# A helical minibinder on a mycobacterial glyoxalase-family protein

The binder covers a stretch of β-sheet and its flanking loops on a glyoxalase/bleomycin resistance protein/dioxygenase from Mycobacterium. This surface offers a methionine, aromatic rings, acidic side chains and backbone groups available for hydrogen bonding.

Target sequence: MNPEPIPEGYTSLTPFLVVDGAAAAIEFYTDVFGAALVEKMLGPDGTVAHAELDFGRGRLQLSDPNPSYQLEAPSRTEAVTHSIALYCADVDAVLARAQNAGATLREGAQTFVTGDRFGSITDPFGQRWSIMTRVEDIDSTERERRLADWGAENL

Starting binder: MRFSPEELEEMAEEFAELLEEAVEKYADAEDENEATTLAFWDAADRLAEKYGGDSEEDEREMKAIIMGFYHRFRLWLRELIKRVRRRR

Co-folded model of the target and the binder:
Amino acid sequence: MNPEPIPEGYTSLTPFLVVDGAAAAIEFYTDVFGAALVEKMLGPDGTVAHAELDFGRGRLQLSDPNPSYQLEAPSRTEAVTHSIALYCADVDAVLARAQNAGATLREGAQTFVTGDRFGSITDPFGQRWSIMTRVEDIDSTERERRLADWGAENL
Amino acid sequence: MRFSPEELEEMAEEFAELLEEAVEKYADAEDENEATTLAFWDAADRLAEKYGGDSEEDEREMKAIIMGFYHRFRLWLRELIKRVRRRR
């Protein structure tokens, strides 16, 4: 029997985050991003050894730190080694919920000439997020023209 | 590393058998996530009993191997738990 190489419900990429306080992070991501818990396996000490959240068109995995498996939470400095872009229905609502839940706003929502509205946060666990909503549906030719015009005036 | 790749494959096969036994034991847990937690660590403890060493380094190595097996088997384990719970 030949299984489907990419299992149903998954895309080619699934981020795995290490979060100090993963149980609280699960609540944050479900409340703020609307994700749904799919799987949670606890360690012997009650920490989260593995969890998976469903965002609808993609999944996110996470755990508490596990030094024996070389899993370490990000430092709480301004510098990061990665950021995740989340497309959602309403970036303004997500940013408001994130701030109310303890996230730090990095960039307030602004609409770019491509028809995307973008903001950025650092969540309470040190993860950086770009939050985006397509607010104007323009074709690729028009988008390219707008970017060229914008670049000539601003860059 | 105390184990050759061939020894690790033998351990993985043994771990899968231990998981099958543990799932039968814990299938009546409150939900699938609890069943997963209980079954996985029951099997993990039994494997570590057989292959664990005496040093802190051996313990760390065994914990890493066990977590590697979780990532290897987690989808299969999830389906096994669902199948066994449906039978009950």

The binder's second helix lies along target residues Glu39 to Pro44, while its third reaches target Tyr10, His50, Glu52, Ser68 and Tyr69. All structures here are computed predictions, and every effect is judged from the modelled interface rather than measured. Substitutions are always in the binder, and each design is compared with the parent sequence, the best one so far.

## Design 1

Together, p.Asn33Asp and p.Lys63Phe are expected to hurt binding. Asp33 keeps the hydrogen bond to the backbone of target Lys40 but stops touching target Glu39, possibly because the carboxylates repel. Phe63 rests against target Ser68, as the lysine does.

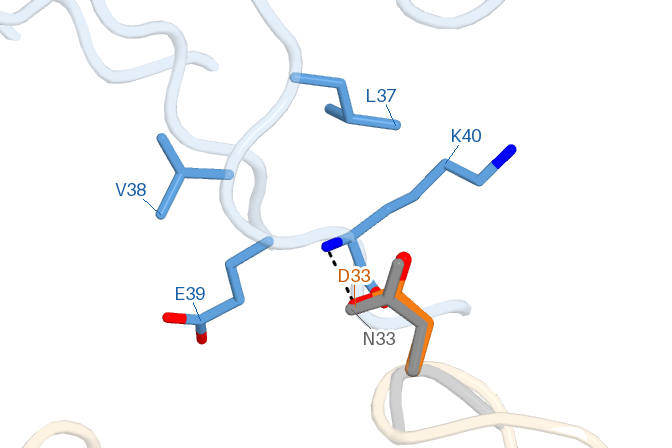
The p.Asn33Asp site, with the old side chain in gray, the new one in orange and target Leu37 to Lys40 in blue. Dashes in these pictures mark polar contacts in a single prediction; some don't hold up in repeat predictions, and the text doesn't count them.

## Design 2

With p.Trp41Lys, p.Arg60Thr, p.Met67Tyr and p.Leu75Asn, predicted affinity falls sharply. In the parent sequence, Trp41 covers target Met41, Gly43 and Pro44, and Met67 meets target Tyr69; the other positions are peripheral. Disturbed nonpolar packing may be responsible, but the variant cannot be placed reliably on the target.

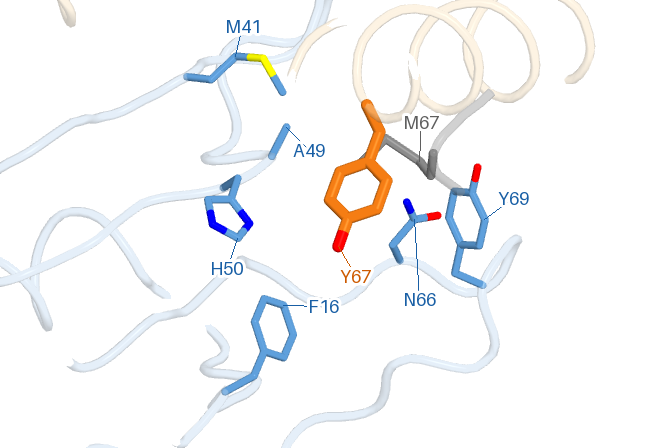
The p.Met67Tyr site among target Phe16, Met41, His50 and Tyr69.

## Design 3

The design carrying p.Lys63Leu and p.Arg78Ala is predicted to bind worse. Leu63 still touches target Ser68, and binder Leu75 gains contact with target Pro7. Ala78 removes a positive charge near target Arg59 but makes no lasting contact itself. These changes do not readily explain the decline.

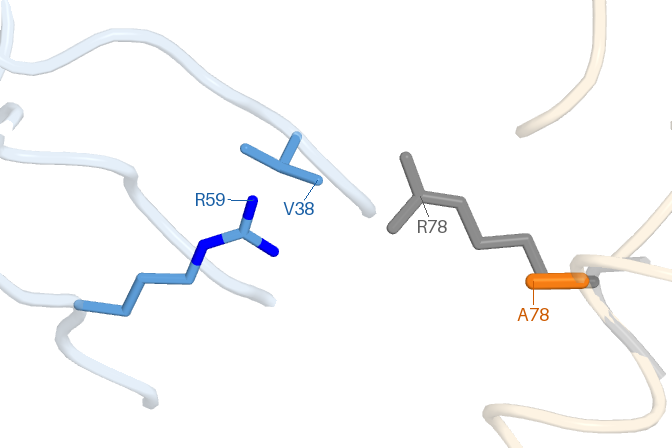
The p.Arg78Ala site with target Val38 and Arg59.

## Design 4

Combining p.Ala64Leu with p.Tyr70Glu is expected to hurt greatly. Binder Tyr70 normally hydrogen-bonds to target Glu39 and lies against target Met41 and His50, whereas Ala64 only grazes target Ser68 and Tyr69. No dependable complex emerges, plausibly in part because glutamate removes the ring and brings negative charge to an acidic patch.

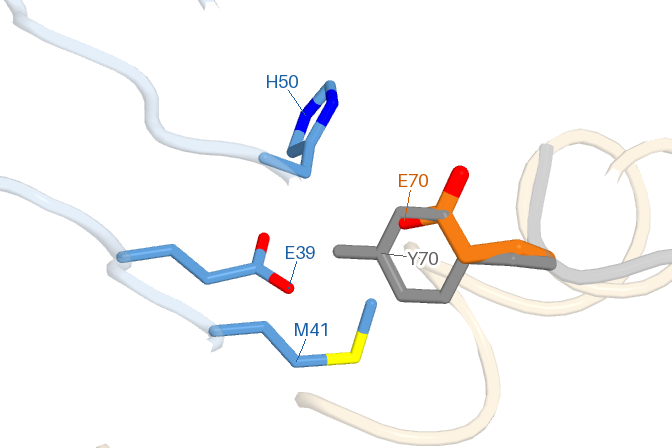
The p.Tyr70Glu site with target Glu39, Met41 and His50.

## Design 5

The set p.Asn33Asp, p.Trp41Gln, p.Gly68Ser and p.Arg78Tyr is predicted to bind far worse, and its placement is uncertain. Polar glutamine may be a poor replacement for tryptophan against target Gly43 and Pro44, and aspartate again risks repulsion from target Glu39. Neither effect is isolated.

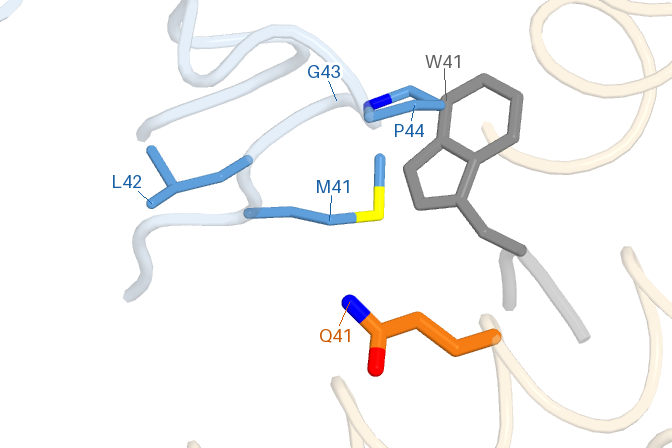
The p.Trp41Gln site beside target Met41 to Pro44.

## Design 6

After p.Asn33Ala and p.Arg60Leu, predicted affinity falls. Ala33 still touches target Lys40, but its methyl group cannot hydrogen-bond to that residue's backbone and no longer reaches target Glu39. Binder position 60 skims target Ser68 with either side chain, so the losses at position 33 are the likelier cause.

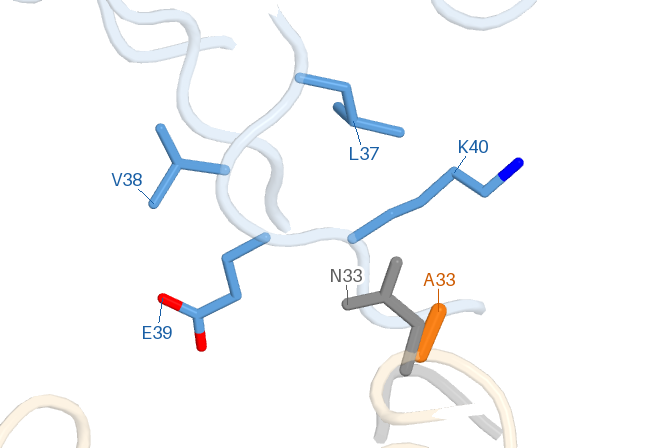
The p.Asn33Ala site along target Leu37 to Lys40.

## Design 7

Introducing p.Phe40His, p.Trp41Phe, p.Gly68Ala and p.His71Met is expected to hurt severely. In the parent sequence, Phe40 and Trp41 both contact target Met41, and His71 meets target Tyr69. A more polar ring at position 40 may suit the methionine less well, although there is no trustworthy model of the new contacts.

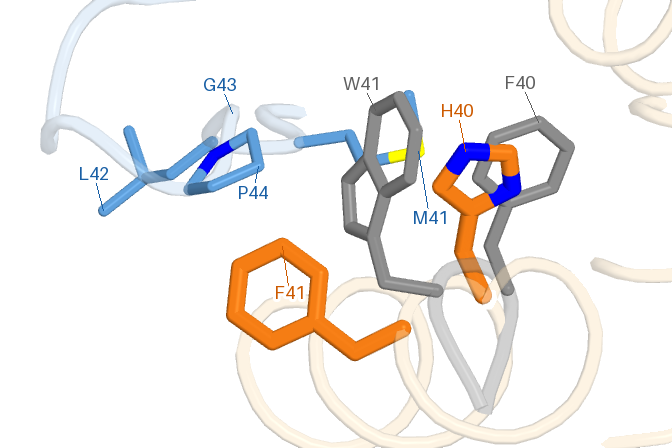
The p.Trp41Phe and p.Phe40His sites with target Met41 to Pro44.

## Design 8

With p.Ala64Phe and p.Tyr70Glu, the design is predicted to bind worse. Glu70 retains contact with target Met41 but loses target His50 and the hydrogen bond to target Glu39. Binder Arg74 gains a hydrogen bond to His50 while giving up its links to target Tyr10 and Glu39, which suggests that the new charge disturbs the surrounding polar network. Target Tyr69 now meets binder Phe64 in place of His71.

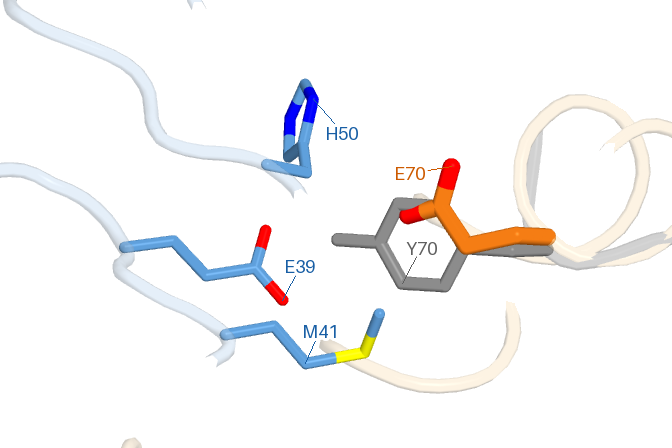
Target Glu39, Met41 and His50 around p.Tyr70Glu.

## Design 9

With p.Thr36Leu and p.Trp41Leu, predicted affinity rises, and both substitutions enter the parent sequence. Leu36 keeps contact with target Met41 and extends to target Glu39. Leu41 still covers target Gly43 and Pro44, though it gives up target Met41 and the hydrogen bond to the target Leu42 backbone. Added nonpolar packing at position 36 may outweigh these losses, but the leucines are not tested separately.

Binder Arg74 also loses its salt bridge to Glu39. In this model, binder Arg78 pairs with target Glu39 and Glu52 and hydrogen-bonds to target Tyr10.

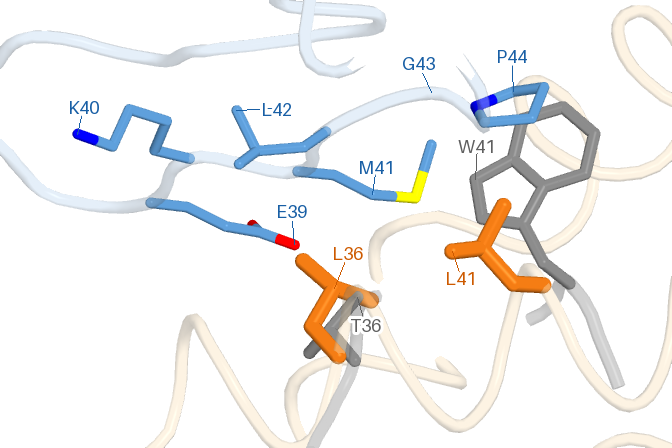
The p.Trp41Leu and p.Thr36Leu sites along target Glu39 to Pro44.

## Design 10

The combination of p.Asn33Tyr, p.Thr37Ile, p.Phe40Ser and p.Leu41Phe is predicted to bind much worse. In the parent sequence, Asn33 and Thr37 hydrogen-bond to the target backbone at Lys40 and Leu42, respectively. Isoleucine lacks threonine's hydroxyl, and serine cannot cover target Met41 as phenylalanine does, which may explain why no convincing arrangement is found.

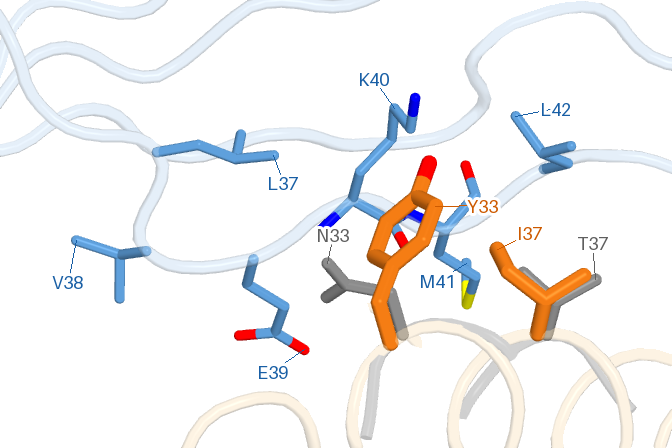
The p.Asn33Tyr and p.Thr37Ile substitutions, laid onto the earlier design's pose beside target Leu37 to Leu42.

## Design 11

On adding p.Ala64Ser, p.Gly68Met, p.Leu75Ser and p.Arg78His, predicted affinity falls steeply, and the binding geometry is unresolved. Serine probably forfeits the packing of binder Leu75 against target Pro7 and Tyr10. Histidine, shorter than arginine and mostly neutral, is unlikely to sustain the salt bridges to target Glu39 and Glu52.

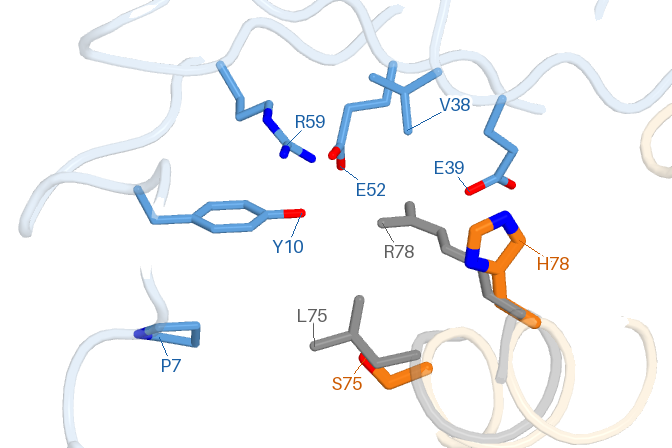
The p.Arg78His and p.Leu75Ser sites with target Pro7, Tyr10, Glu39, Glu52 and Arg59.

## Design 12

Jointly, p.Asn33Asp, p.Thr37Tyr, p.Met67Val and p.Arg78Tyr are expected to hurt badly. They replace the threonine bonded to target Leu42, shorten the side chain against target Tyr69, and remove a positive partner of target Glu39 and Glu52. Any of these could matter, and the modelled complex is too uncertain to distinguish them.

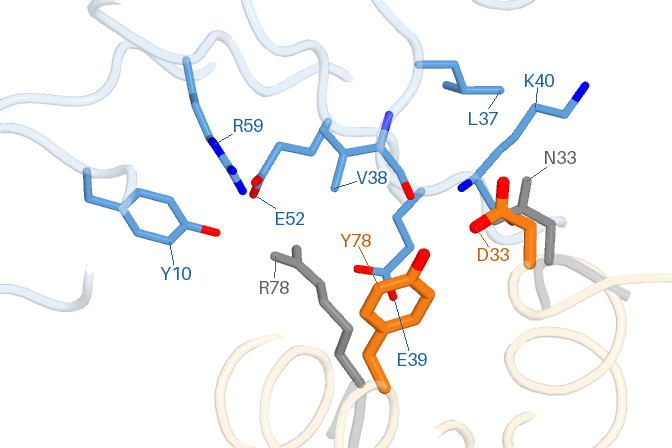
The p.Arg78Tyr and p.Asn33Asp substitutions, superimposed on the earlier design's pose near target Tyr10, Glu39, Lys40 and Glu52.

## Design 13

The design with p.Asn33Ser, p.Arg60Ala, p.Ala64Gly and p.Phe73Tyr is predicted to bind better and becomes the parent sequence. Ser33 preserves the hydrogen bond to the target Lys40 backbone without touching target Glu39. The backbone of Ala60 now hydrogen-bonds to target Ser68, perhaps because smaller residues let the helix settle closer. Gly64 remains in glancing contact and Tyr73 has no persistent target partner, but no single substitution can be given the credit.

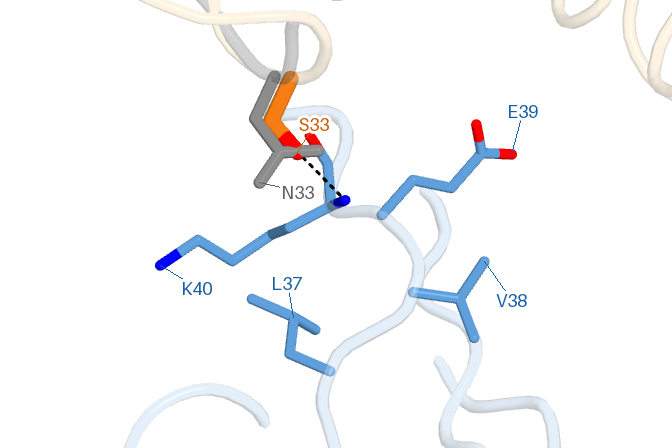
The p.Asn33Ser site beside target Leu37 to Lys40.

## Design 14

With p.Ser33Arg, p.Tyr70Glu, p.Arg74Phe and p.Arg78Lys, predicted affinity falls far below that of the parent sequence. Binder Arg74 ordinarily hydrogen-bonds to target Tyr10, leans on target His50 and pairs with target Glu52. Phenylalanine cannot supply those polar interactions, and Lys78 may not reproduce arginine's bonding geometry. The variant yields no reliable structure in which to check this.

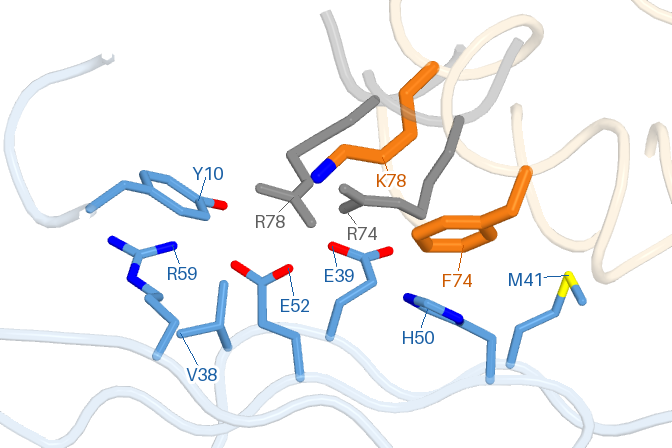
The p.Arg74Phe and p.Arg78Lys sites with target Tyr10, Glu39, His50 and Glu52.

## Design 15

The substitutions p.Ser33Asn, p.Leu41Tyr, p.Gly53Asp and p.Trp76Tyr are expected to hurt. Asn33 keeps the backbone hydrogen bond and regains target Glu39, while Tyr41 covers target Gly43 and Pro44 as leucine does. Binder positions 53 and 76 make no stable target contact before or after. The contacts leave this result unexplained.

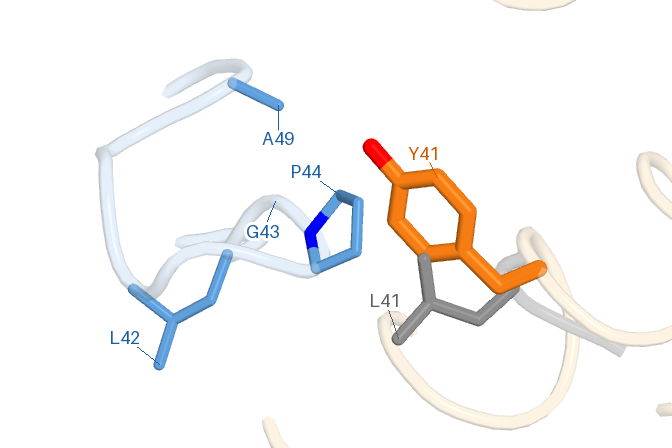
The p.Leu41Tyr site with target Leu42, Gly43, Pro44 and Ala49.

## Design 16

Carrying p.Ser33Gln and p.Arg74Leu, the design is predicted to bind far worse and has no well-defined position on the target. Leucine cannot replace arginine's bonds to target Tyr10 and Glu52, a likely cost. Glutamine may also be too long for serine's place beside the target Lys40 backbone.

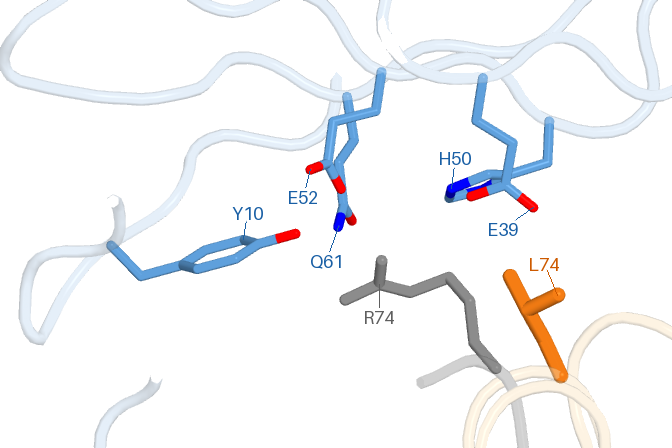
The p.Arg74Leu site among target Tyr10, Glu39, His50, Glu52 and Gln61.

## The resulting binder

Design 13 is the best overall and is predicted to bind far better than the starting binder. It carries p.Thr36Leu and p.Trp41Leu from design 9, plus p.Asn33Ser, p.Arg60Ala, p.Ala64Gly and p.Phe73Tyr.

Final sequence: MRFSPEELEEMAEEFAELLEEAVEKYADAEDESEALTLAFLDAADRLAEKYGGDSEEDEAEMKGIIMGFYHRYRLWLRELIKRVRRRR

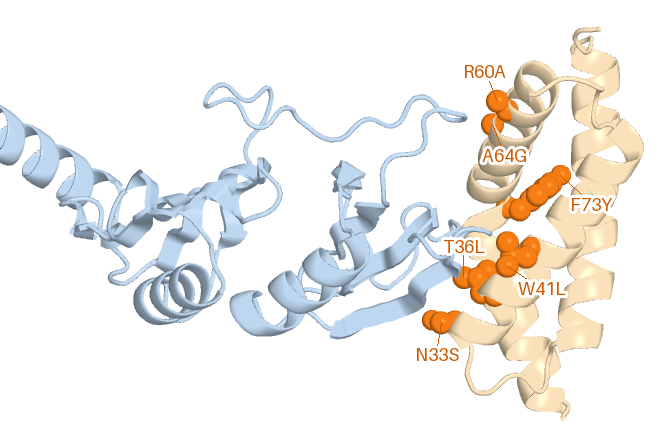
The whole final complex, with the target in pale blue, the binder in pale orange and side chains that differ from the start as orange spheres.

## What this target wants from a binder

On the binder's second helix, the predictions favor small hydrogen-bonding residues, Ser33 and Thr37, facing the target backbone at Lys40 and Leu42. Nonpolar side chains complete this face, with Leu36 and Phe40 on target Met41, and Leu41 on target Gly43 and Pro44.

On the third helix, they favor aromatic Tyr70 over target Met41 and His50, and long, positive Arg74 and Arg78 at the patch formed by target Tyr10, Glu39 and Glu52. Binder Met67 and His71 cover target Tyr69, Leu75 meets target Tyr10, and small residues at positions 60 and 64 appear to suit the loop around target Ser68.

Because the substitutions come in groups, these preferences remain inferences. The predictions argue against acidic residues at binder positions 33 and 70, against losing the hydrogen bonds from positions 33 and 37, and against a polar replacement for Phe40. They also favor keeping both Arg74 and Arg78, even though the latter sits near the like charge of target Arg59.